Side-chain substitutions in a minibinder against a histidine phosphatase family protein

The starting design was a helical minibinder of 71 residues, modelled with its first two helices against a Vibrionaceae histidine phosphatase family protein, or possibly one domain of it.

Target: MDIVFVRHGVPDFTLADERQMTQLEKDYAPLCQEHLPELQEKLNHPVFNDAEIIISSPYTRTLQTAEILNRHRGLPLFVEHDLREWRADKEGGYITLNERDRRWHEYRELLKVGISMTDPRYEHVDELKTRVELVLERYRQYRKVVVVSHFNVFEALQGFQEVGLSCGEFRYIRF

Starting binder: SEELDVTDEELKAYKKRINKDIRILGRKHGGDAEIVVKYLKIKLKFSRSKRFKKFLRKQIKKWEKKAAAQQ

The two are predicted to dock like this:
Amino acid sequence: MDIVFVRHGVPDFTLADERQMTQLEKDYAPLCQEHLPELQEKLNHPVFNDAEIIISSPYTRTLQTAEILNRHRGLPLFVEHDLREWRADKEGGYITLNERDRRWHEYRELLKVGISMTDPRYEHVDELKTRVELVLERYRQYRKVVVVSHFNVFEALQGFQEVGLSCGEFRYIRF
Amino acid sequence: SEELDVTDEELKAYKKRINKDIRILGRKHGGDAEIVVKYLKIKLKFSRSKRFKKFLRKQIKKWEKKAAAQQ
């Protein structure tokens, strides 16, 4: 199955950070309005023209990206909970930005050296990869799909990324 | 800056978790001591607790000797 993997557009976390929102509440953060025109231009790309479906993470930022991508295409859109981003806190509670960043950098260094652990605080790469792959297995009847999801989901599927996938960018991958 | 300190119960639970992780790494990586050293060094790098760091430094020293013996 061929996948065009799309990382969501630039999110606006200003309100979430000002109000010290929980990790679960951040899932509702919208796309940054100032970057919408650039996102629309990037997603107006011929690589999407022969895709059969769109499969999106449930987050506001991914669904807004999927709507922009699909606005003039009319592809079937499926929403899949297990395409959600890496969980910095498995209980979904409040953690400081510094603690989130510390957990994320630890996670990525472990991933870089091929280590997945059972630390109960945050999601490990084997857990993330497993839930994502189980979703993708249910869509193998399609030859080409668009997946709208997150950076750490991409990295779990493809391995450590020295040069990351920027917001609104896409990669062609084989699953 | 001063690192946050932990209780005796928190330290005991931490040691138990680290030792469990070391056993899992041993099974997954064929007893390779170098992967255990890499794991412990990453945990040390991101730890803020003086008591956790002290424990981790002792474990790193122990496992570096094991890694050298595997050369």

Binder helix 1 lay along a target loop, with L25 against the target's I115 and M117, while K28 formed a salt bridge to the target's D126. Helix 2 reached from that loop to a target helix, where binder I42 and F46 rested between and beside charged side chains. All structures and effects on binding described here were predicted by a model, and none was measured. Each candidate was compared with the baseline, the best design up to that point.

The first candidate, K16R+R17L+R48N, was favored by the calculation and became the baseline. Binder position 16 made no lasting contact, and L17 lay against the target's P120 as arginine had. In the loop after helix 2, asparagine replaced a positive charge close to the target's R102. Relief of repulsion may have contributed, but the three substitutions could not be credited separately.

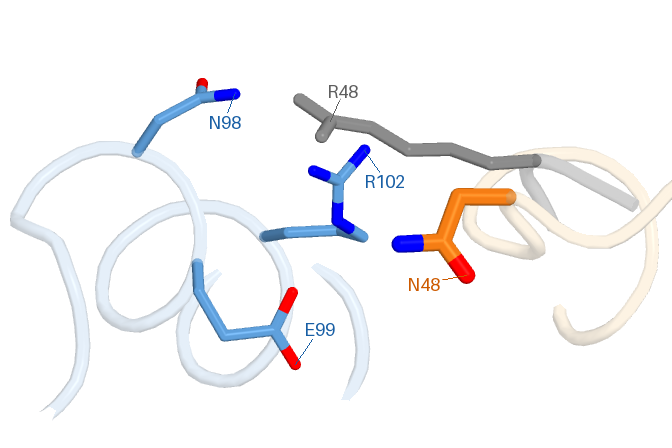
R48N near target N98, E99 and R102, with the old side chain gray, the new one orange and target residues blue. Here and below, any dashes link polar atoms that lie close in one sampled model; the description keeps to bonds found in a majority of the models.

L17H left the ranking essentially unchanged and was not kept. Histidine only grazed the target's T118, D119 and P120, suggesting that leucine's closer fit to the proline mattered little.

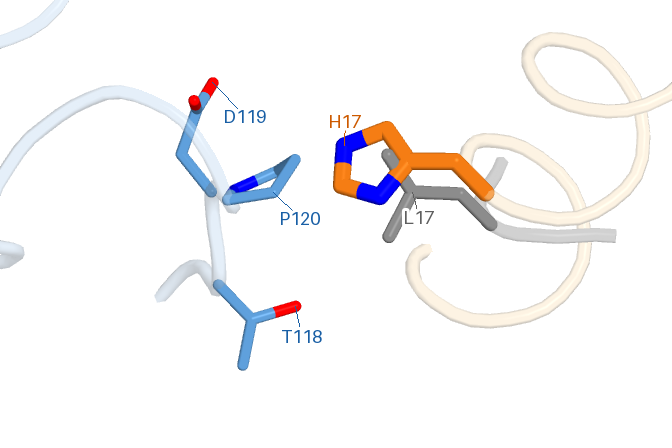
L17H beside target T118, D119 and P120.

D21L ranked lower. Both side chains lay against the target's M117, and binder Y39 even gained a contact with target L110. The contacts did not explain why a hydrophobic residue fared worse beside a methionine.

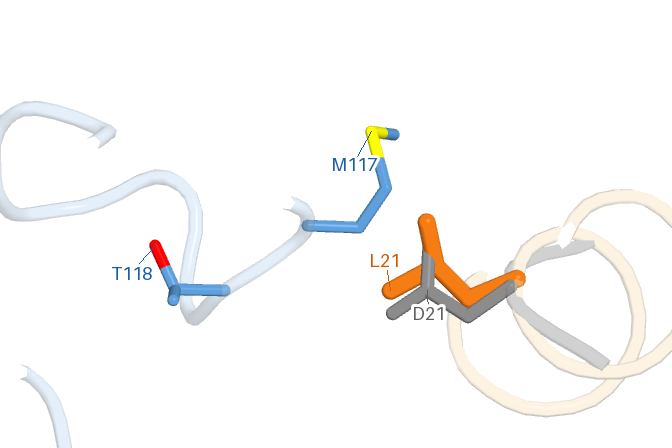
D21L with target M117 and T118.

The calculation strongly disfavored K28H+I42V. Histidine lost the salt bridge to target D126 and merely brushed S116, while the smaller valine still met target E109 and L110. Binder L25 also lost contact with I115, and F46 with R102. Either substitution could have loosened the fit.

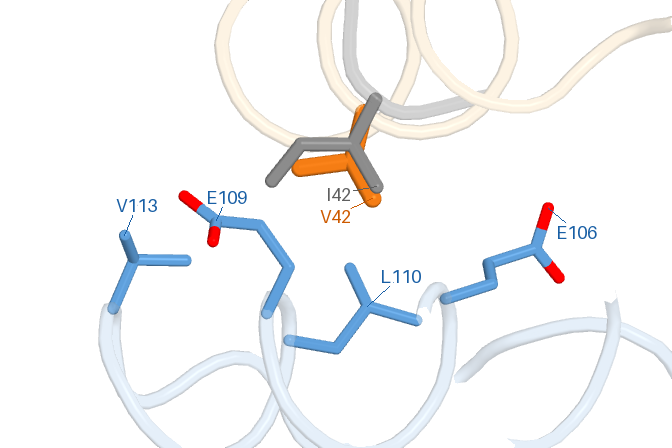
I42V among target E106, E109, L110 and V113.

I35E was expected to hurt binding. Isoleucine on helix 2 had nestled against the target's I115, which glutamate hardly reached. Trading a hydrophobic pairing for a charge probably cost more than was gained from new contacts on helix 1, including a hydrogen bond from D21 to the target's T118 backbone.

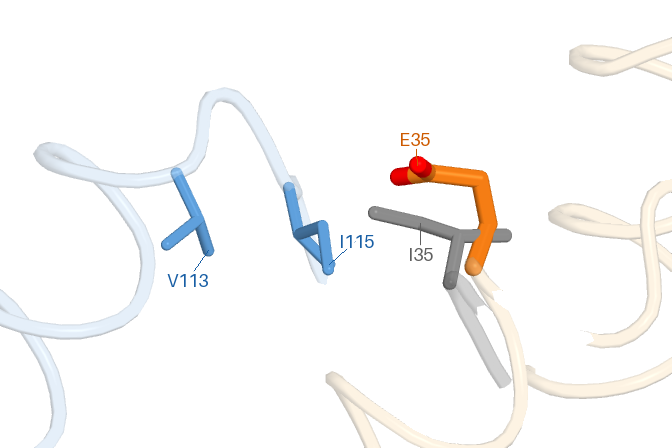
I35E next to target V113 and I115.

D21N+I24D+F46I was far less likely to bind, by the model, which could not place it reliably. In the baseline, D21 and I24 had touched target M117, and the F46 ring had spanned target R102, H105, E106 and E109. Isoleucine cannot supply such a broad, flat surface, although the damage could not be assigned to one substitution.

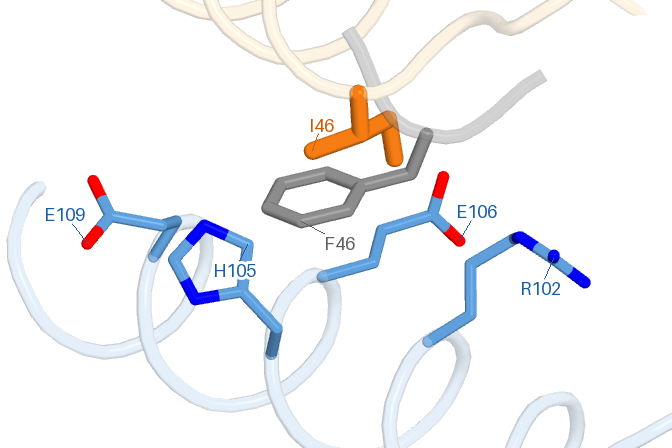
F46I facing target R102, H105, E106 and E109.

I24E ranked higher and was carried forward. Glutamate on helix 1 kept the contact that isoleucine had made with target M117, and no new salt bridge appeared to explain the gain. Its methylene groups may have served for packing while its charged end faced water.

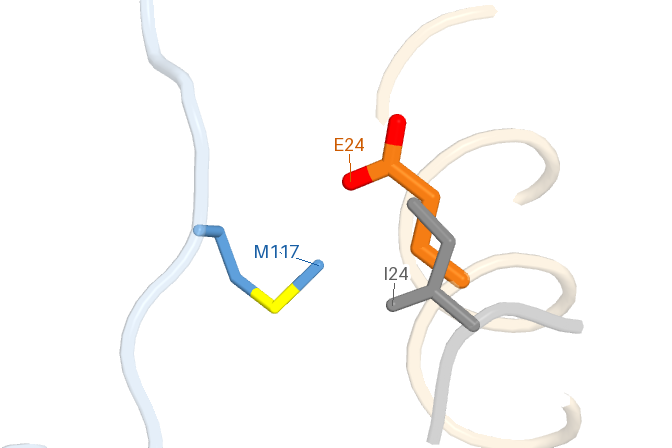
I24E alongside target M117.

Restoring the original arginine with N48R was disfavored. It touched target R102, as asparagine had, but brought two positive charges together again, a plausible source of the penalty.

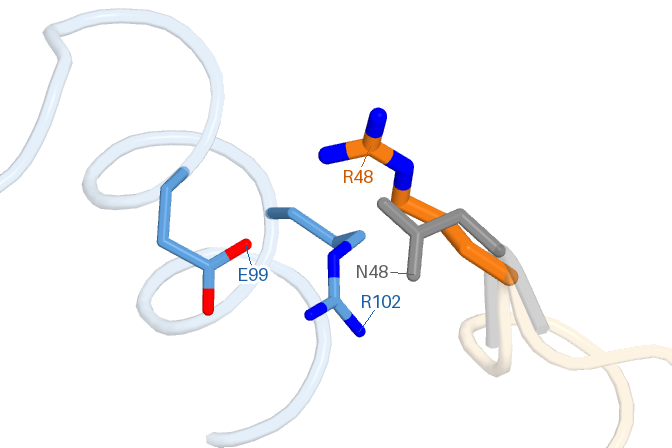
N48R near target E99 and R102.

K20D+Y39H+F46M ranked far lower, with no dependable binding position. Binder K20 had only skimmed target T118, whereas Y39 had covered I115 and F46 had lain across the target helix. Replacing both large rings probably removed useful packing, though the charge reversal could also have contributed.

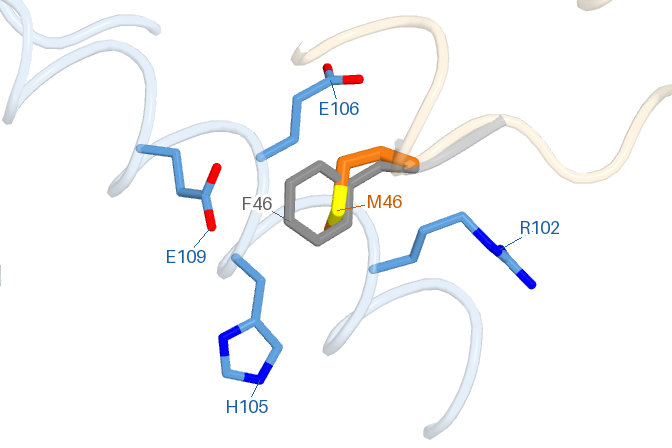
F46M, overlaid on the earlier design's pose, with target R102, H105, E106 and E109.

K28R+K45Q+F46K was expected to hurt greatly, and its placement was uncertain. Arginine preserved the charge that had paired with target D126, but glutamine could not maintain the salt bridge from K45 to target E109. Lysine at 46 offered a flexible, charged chain where a ring had lain beside target R102. These effects could not be separated.

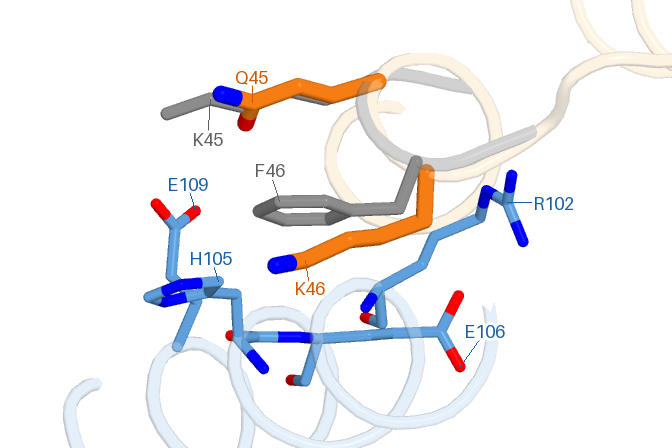
F46K and K45Q, superimposed on the earlier pose, with target R102, H105, E106 and E109.

With K28T, the model judged binding less likely. Lysine had reached target D126, while the short, neutral threonine made no persistent contact. This single substitution suggested that length, positive charge or both mattered at the end of helix 1.

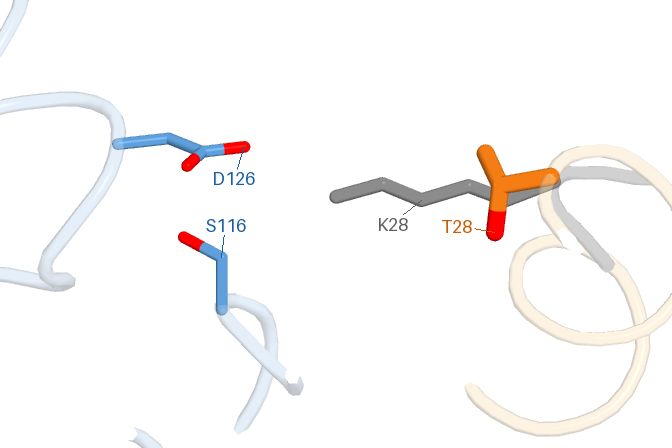
K28T with target S116 and D126.

D21E+K28H+K43F was heavily disfavored, and the model found no convincing complex. It lengthened the acid beside target M117 and removed the lysines that had paired with target D126 and E106. Phenylalanine also removed a positive charge near target R121, but any such relief was apparently outweighed.

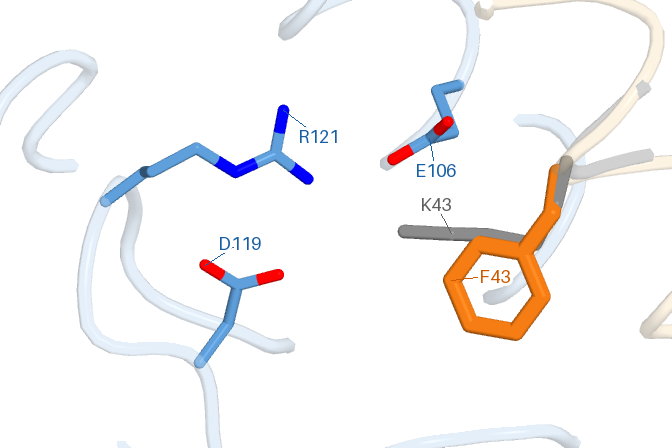
K43F, set on the earlier pose, near target E106, D119 and R121.

L17M+N48R ranked below the baseline. Methionine, like leucine in this baseline, only brushed the target loop around P120, and arginine again approached target R102. N48R had been disfavored alone, so it may have accounted for the decline.

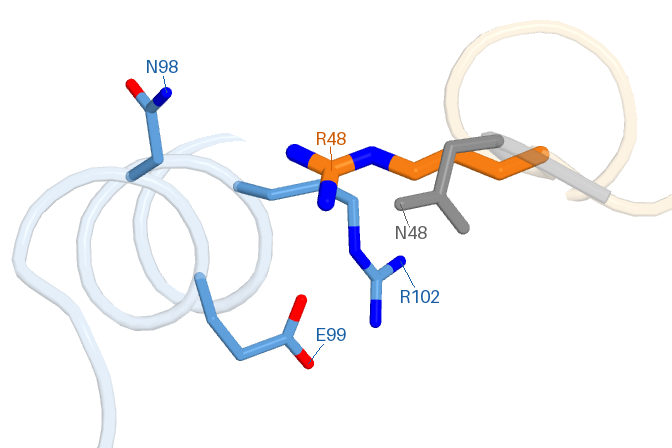
N48R beside target N98, E99 and R102.

N48R+F52H was expected to help, and it became the baseline. R48 still sat against the like charge of target R102, and neither phenylalanine nor histidine at position 52, on helix 3, held a contact with the target. Because N48R alone had ranked lower on the same baseline, the gain pointed to F52H, at least alongside R48. The contacts gave no reason, though an effect on the binder's own fold was possible.

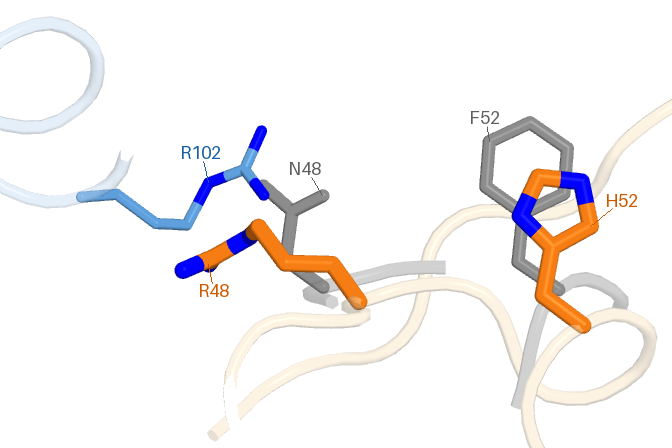
N48R and F52H with target R102.

K38G+F46K fell far in the ranking and could not be positioned with confidence. Binder K38 had no stable target contact in the baseline, but glycine tends to destabilize helices. Lysine at 46 again removed the ring from the target helix, and either change could have been responsible.

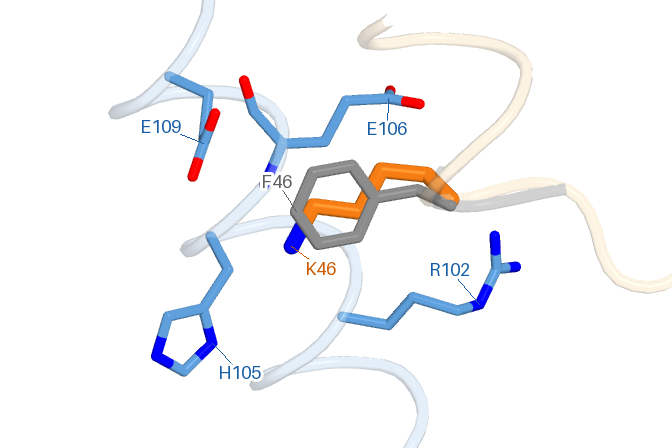
F46K, mapped onto the earlier pose, with target R102, H105, E106 and E109.

E24I+Q59E was much less likely to bind, by the model. Isoleucine lost the contact with target M117, and binder K28 exchanged a hydrogen bond to the S116 backbone for the salt bridge to D126. Position 59, on helix 3, stayed clear of the target. The result agreed with the earlier preference for E24, although Q59E may have shared in the loss.

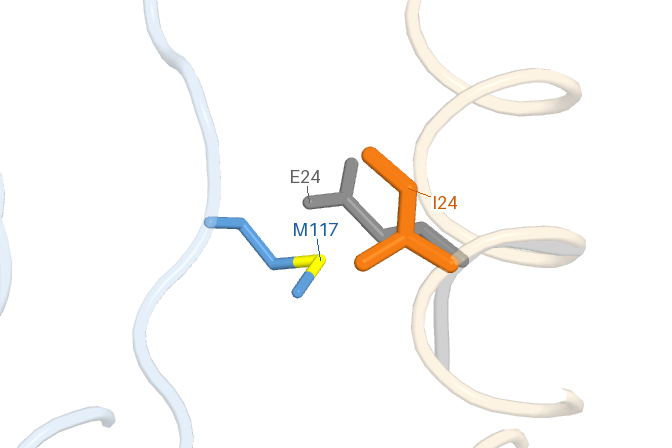
E24I next to target M117.

The best design overall came from the N48R+F52H candidate and differed from the start by K16R+R17L+I24E+F52H, with position 48 back to arginine. It ranked far above the starting design, and its interface was predicted with confidence.

Final binder: SEELDVTDEELKAYKRLINKDIRELGRKHGGDAEIVVKYLKIKLKFSRSKRHKKFLRKQIKKWEKKAAAQQ

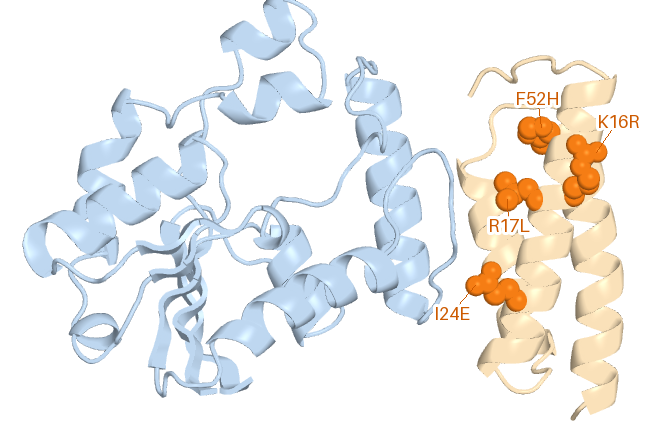
The final complex, with the target pale blue, the binder pale orange and side chains that differ from the start as orange spheres.

For this target, the predictions favored hydrophobic cover over I115 and M117 in its loop, supplied by binder L25, I35 and Y39, although only I35 was tested alone. Beside M117, they preferred D21 to leucine and E24 to isoleucine. They also favored lysine at 28, which could reach either target D126 or the S116 backbone.

Along the target helix, the favored designs kept binder I42 against E109 and L110, lysines 43 and 45 paired with E106 and E109, and F46 across R102, H105, E106 and E109. Every candidate lacking F46 ranked far lower, though each carried other substitutions. Away from the interface, histidine was preferred at 52 when arginine occupied 48. The predictions argued against an acid at 35, a short side chain at 28 and the loss of the ring at 46, while arginine at 48, near the target's R102, was favored only in the company of H52.